The target is a SigE family RNA polymerase sigma factor from Actinomycetes, or possibly one domain of it. Sigma factors direct bacterial RNA polymerase to promoters.

Target sequence: MQDRDTEFGEFLESRAVVMRRTAYLLCGGDWHRAEDLVQTTLTKIYVAWSRIRRDGSVDAYSHKIMVRAAIDESRRAYRRREAVVGDVPELETRPGAGVEDAVDVRRALAQLPAGQRAVVVLRYWEDLSVAETAAALGKSEGTIKSQSAKGLASMRRLLSPSSGDRTEAGEP

Starting 70-residue minibinder: MTEEDILELIKDPDSEESKEKYKEFKKENGLSENTSNAYVFFTYLEQLAKKDEKAAKKIFKAFDIYFFGL

The site is largely helical. It combines the target's nonpolar L25, V105, L152, M155 and L159 and aromatic Y124 and W125 with the charged R21, D101, R123, D127 and R156. The binder meets it mainly through its third and fourth helices. All structures and outcomes here are computed by structure prediction, with nothing measured in a laboratory. Each trial is compared with the reference, the best design so far, which is initially the starting binder.

The first trial combines L31->M, F42->Y and E46->A, and with these changes binding would probably be severely compromised. In the reference, the binder's F42 lies against the target's V105, L152, M155 and L159, E46 forms a salt bridge with the target's R156, and loop residue 31 makes no lasting contact. The variant cannot be placed reliably on the target. Either a hydroxyl in a nonpolar patch or the missing salt bridge could be responsible.

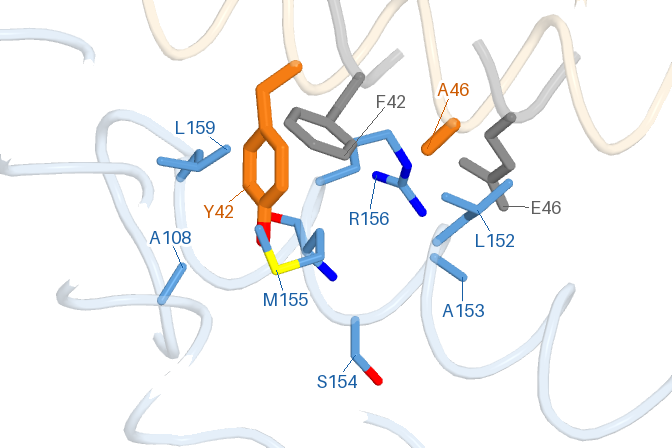
F42->Y and E46->A overlaid on the reference pose near the target's L152, M155, R156 and L159, with old side chains gray, new ones orange and target residues blue. The close-ups each come from a single predicted structure, whose polar contacts are dashed; the discussion ignores those that don't recur across predictions.

With E46->K alone, the modelled complex seems much more loosely bound. The glutamate in the third helix rests on the target's A153 and pairs with R156. Lysine puts a positive charge beside that arginine, so attraction plausibly becomes repulsion, and no dependable binding mode emerges.

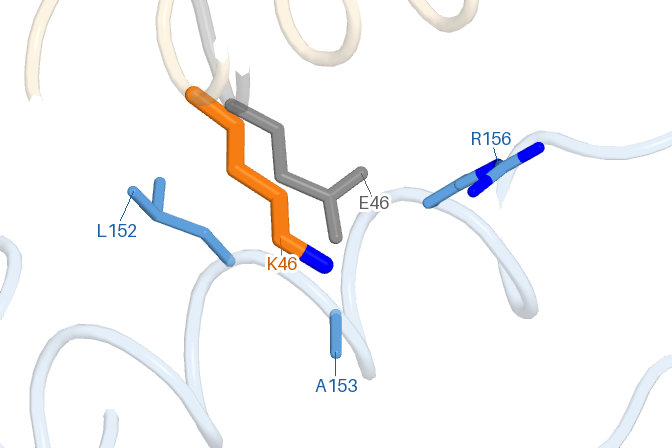
E46->K beside the target's L152, A153 and R156.

In the A38->L variant, the predicted interaction is weakened. This third-helix alanine sits against the target's D101 and L159, close enough for its backbone to hydrogen-bond to D101. The variant's position is uncertain, but leucine may be too bulky for so close an approach.

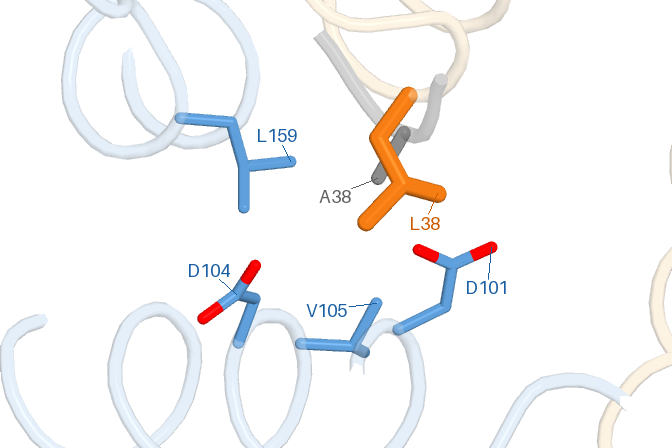
A38->L among the target's D101, D104, V105 and L159.

If F60->D were made, binding would probably suffer greatly. From the fourth helix, F60 presses against the target's Y124 and W125. Aspartate removes the ring and offers these aromatics a charge that is costly to bury, which may be why the prediction settles on no clear arrangement.

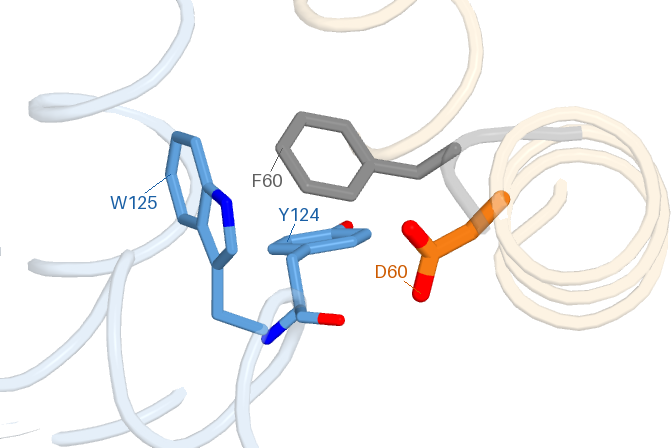
F60->D overlaid on the reference pose at the target's Y124 and W125.

With L45->V, K57->D and K61->H together, the complex is predicted to be far looser. The binder's K57 lies near the like charge of the target's R123, but it forms a salt bridge with D127 and a hydrogen bond to the L128 backbone. K61 also touches D127, while L45 only grazes L152. Replacing both lysines, one with an acid, probably suits D127 poorly, although the variant yields no trustworthy geometry to check this against.

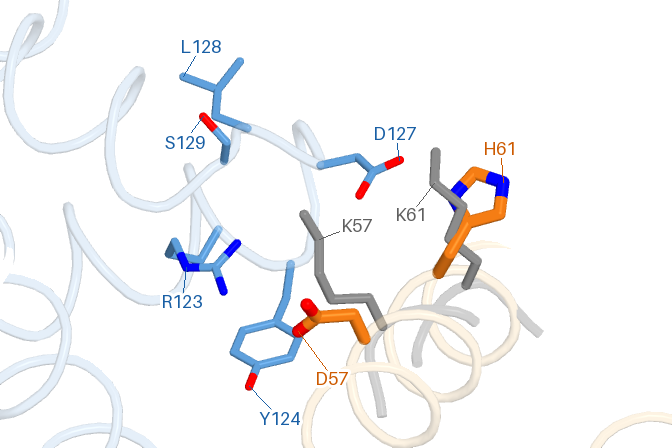
K57->D and K61->H overlaid on the reference pose near the target's R123, Y124, D127 and L128.

In the variant carrying F42->H, E53->D and D64->E, the computed interaction is greatly weakened, and its geometry is unresolved. Histidine is smaller and more polar than the phenylalanine that covers the target's nonpolar patch. The other changes keep their charge but alter the reach of two salt bridges, from the binder's E53 to the target's R123 and from D64 to R21. Any of the three could contribute.

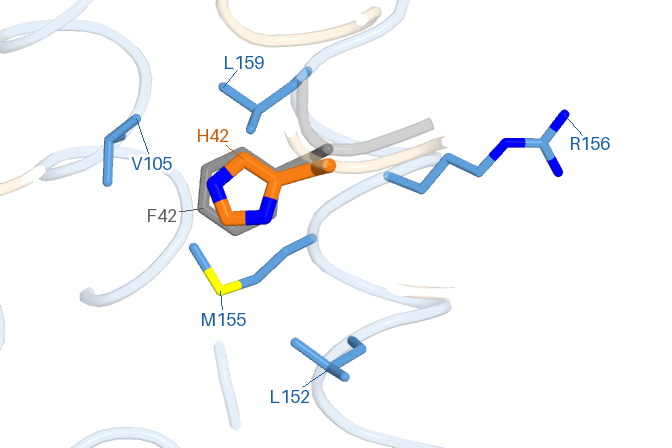
F42->H facing the target's V105, L152, M155 and L159.

If E53->D, K61->D and Y66->F were introduced, binding would probably be compromised. These fourth-helix changes shorten the acid that reaches the target's R123, put a negative charge where lysine touched D127, and remove the hydroxyl from a ring lying on G98. Repulsion from D127 is one reasonable explanation, but the changes are not separated and the new contacts are unknown.

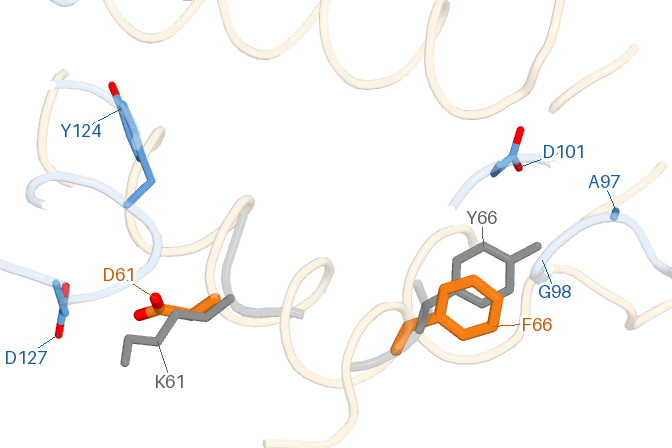
Y66->F and K61->D with the target's G98, D101, Y124 and D127.

With A56->E, the modelled complex seems more loosely bound and has no well-defined arrangement. This fourth-helix alanine has no steady partner on the target, so lost contacts do not explain the result. A longer, charged side chain may fit badly near the target's Y124 and L152.

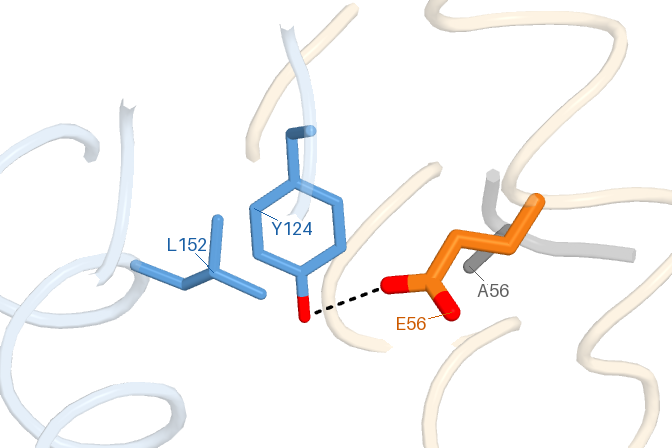
A56->E near the target's Y124 and L152.

In the variant with K57->R, D64->Y and L70->Y, the interaction is predicted to weaken. Arginine keeps the charge that pairs with the target's D127, but brings a larger cationic group near R123. Tyrosine at 64 gives up a salt bridge to the target's R21 and replaces a hydrogen-bond partner of W125, while tyrosine at 70 enlarges the terminal residue resting on R21. With no reliable placement, the cost cannot be assigned to one change.

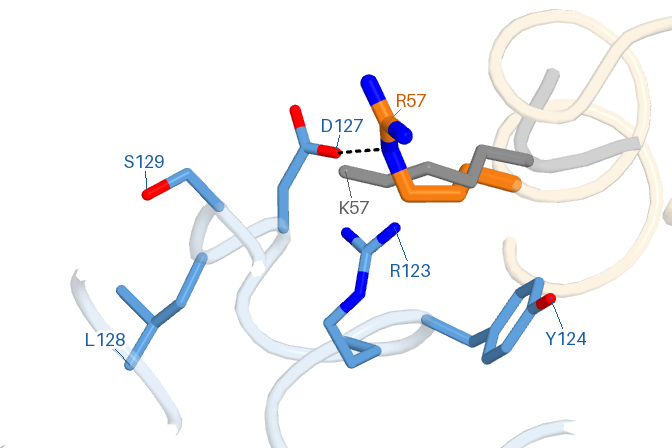
K57->R beside the target's R123, Y124, D127 and L128.

If S36->L were made, binding would probably be impaired. The serine, in the loop before the third helix, only brushes the target's D101, D104 and L159. Those faint contacts explain little, and the variant docks ambiguously. Leucine might crowd the two acids or disturb the loop.

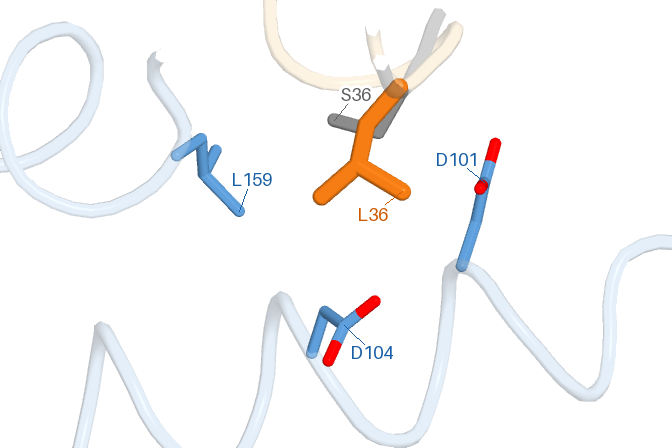
S36->L near the target's D101, D104 and L159.

With L45->I, E46->D and A56->G, the predicted complex is much looser and its arrangement doubtful. The binder's L45 and A56 make little or no target contact, though isoleucine and especially glycine are less favorable in a helix. Aspartate at 46 keeps the charge but may be too short to pair well with the target's R156. Even chemically modest changes can be costly in combination.

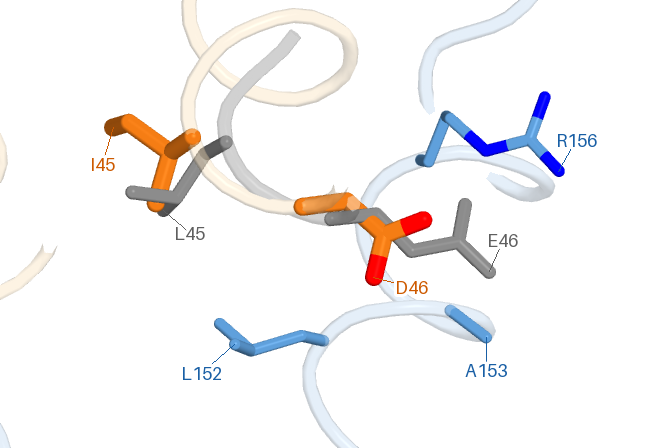
E46->D and L45->I beside the target's L152, A153 and R156.

In the Y66->Q variant, the predicted interaction is strengthened. The fourth-helix tyrosine lay on the target's G98, whereas glutamine only skims R94, and the binder's K61 also loses its contact with D127. These contacts do not account for the gain, although removing the ring may let the helix settle differently. This variant becomes the reference.

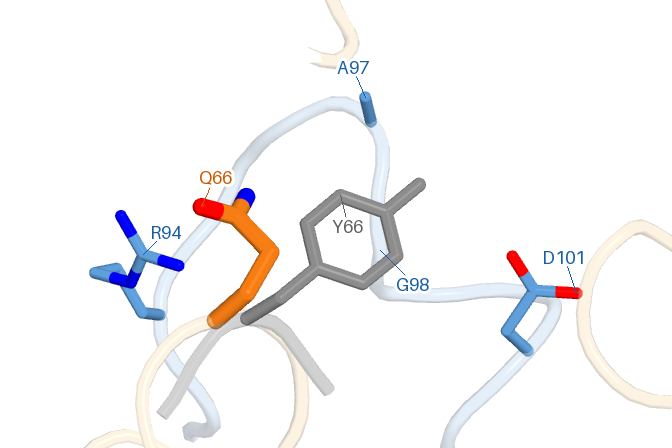
Y66->Q near the target's R94, A97, G98 and D101.

If Y39->E, F67->Y and F68->L were added, binding would probably be badly compromised. In the new reference, the binder's Y39 covers the target's R156, L159 and S160, F67 meets G98 and D101, and F68 meets W125. The variant removes two aromatic rings from the interface and adds a hydroxyl to a third, and no convincing complex results. Lost packing is a plausible cause.

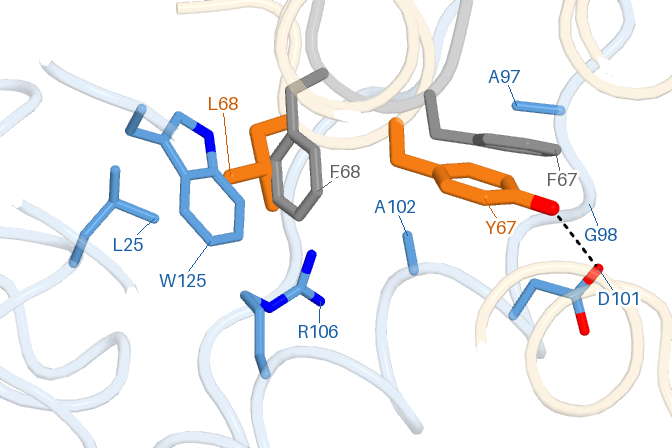
F67->Y and F68->L among the target's L25, G98, D101 and W125.

With Y39->E alone, the modelled complex again seems far more loosely bound, with no settled orientation. Glutamate might be expected to suit the target's nearby R156, but it offers much less surface than tyrosine to that residue, L159 and S160. In this reference, the charge apparently cannot compensate for the ring.

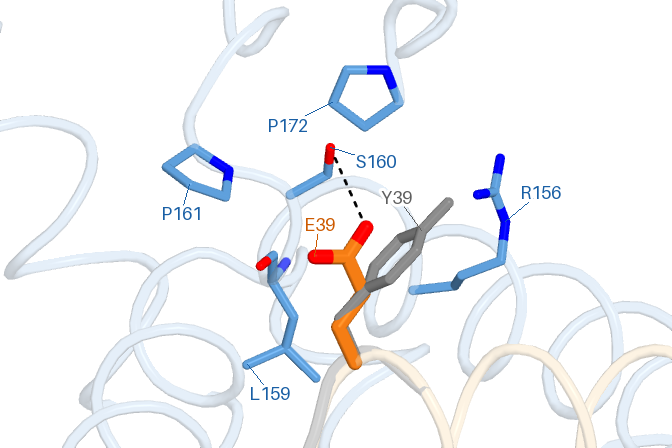
Y39->E beside the target's R156, L159, S160 and P161.

In the variant combining Y39->E, D64->P and F67->Y, the predicted interaction is greatly strengthened. The binder's D64 formed a salt bridge with the target's R21 and a hydrogen bond with W125. Proline instead packs against L25 and W125, a nonpolar match for both. Y67 leaves G98 and lies along the target's D101, A102 and V105, while E39 retains contact with L159 and S160. Elsewhere, the binder's F60 gains the target's V120 and L152 and K57 gains R123, while F42 loses L152 and F68 loses W125.

This pattern suggests a reseating of the fourth helix, perhaps helped by proline's constraint on the backbone. D64->P is the only one of these changes absent from the two preceding trials, but it is never tested alone, so the gain belongs to the combination. All three changes pass into the reference.

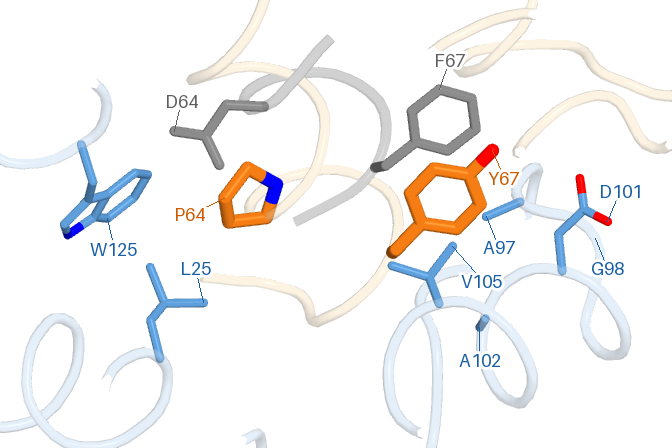
F67->Y and D64->P against the target's L25, D101, A102, V105 and W125.

If L70->E were made, binding would probably be severely reduced. The binder's terminal leucine now nestles among the target's R21, Y24, L25, W31 and W125. Glutamate could in principle pair with R21, but the other four neighbors are nonpolar or aromatic. Burying a charge among them likely explains why the variant finds no secure position.

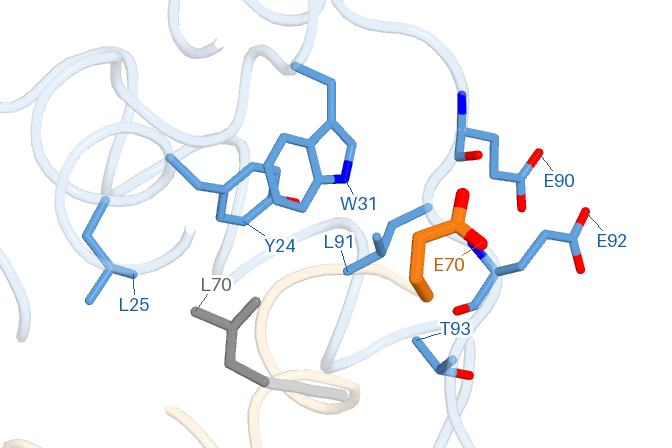
L70->E overlaid on the reference pose near the target's Y24, L25 and W31.

With S32->P, the modelled complex seems more tightly bound. Neither serine nor proline at this loop position makes steady contact with the target, but far away the binder's K61 gains a hydrogen bond to the backbone of the target's Y124. The effect appears indirect, perhaps through stiffening of the loop that leads into the third helix. The change is kept in the reference.

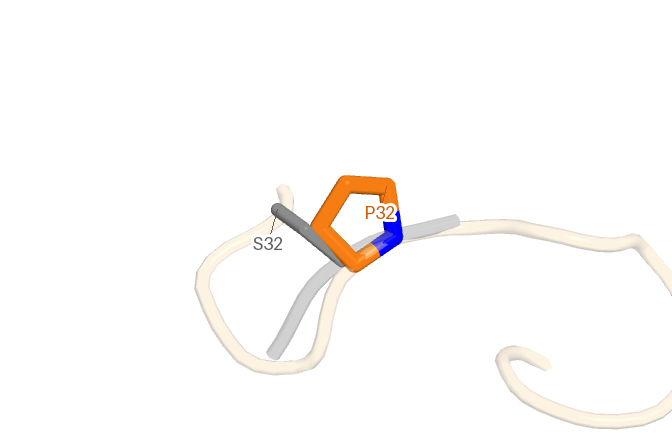
S32->P, with no target residue close enough to be drawn.

In the E46->R variant, the predicted interaction is greatly weakened, leaving no credible docked arrangement. The binder's glutamate still touches the target's A153 and pairs with R156. As with lysine earlier, the likely problem is that a positive side chain both breaks the salt bridge and faces a like charge.

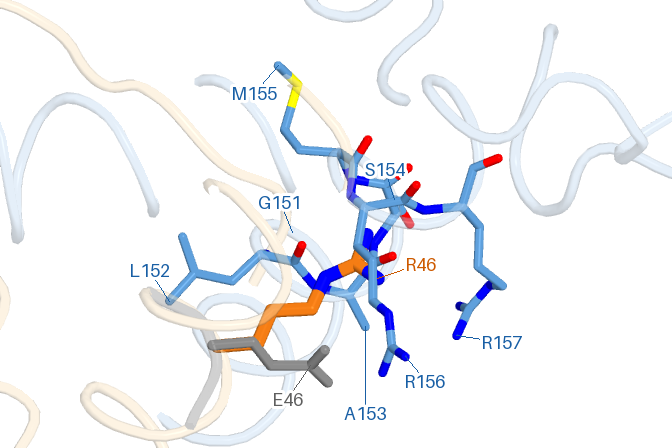
E46->R overlaid on the reference pose beside the target's A153, R156 and R157.

The best design overall therefore carries S32->P, Y39->E, D64->P, Y66->Q and F67->Y. Its interface is modelled with confidence, and it is predicted to bind much better than the starting binder.

Final sequence: MTEEDILELIKDPDSEESKEKYKEFKKENGLPENTSNAEVFFTYLEQLAKKDEKAAKKIFKAFPIQYFGL

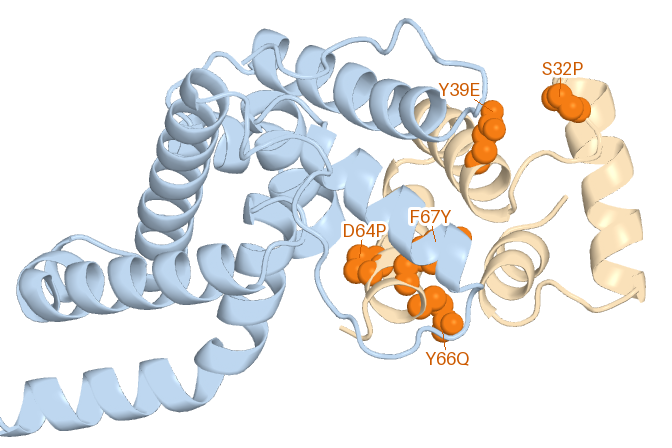
The whole final complex, with the target pale blue, the binder pale orange and side chains that differ from the start shown as orange spheres.

The predictions favor a binder that covers the target's nonpolar surfaces with two helices. On the third helix, they favor a small residue at 38, close to the target's D101, and glutamate at 46 to pair with R156. Between these, F42 covers M155 and L159, although its own contribution is never isolated. On the fourth helix, they favor an aromatic at 60 against the target's V120, Y124, W125 and L152, a small residue at 56 beside Y124, and glutamine over tyrosine at 66. The binder's E53 pairs with the target's R123, and F68 packs among Y24, L25, V105, R106 and L109. The terminal position 70 is best kept hydrophobic, facing the target's Y24, L25, W31 and W125.

Proline is favored at loop position 32, whereas P64 and Y67 are supported only as a set with E39, a change that is unfavorable alone. The predictions argue against a positive charge facing the target's R156, acids at binder positions 56, 60 or 70, and leucine at 36 or 38.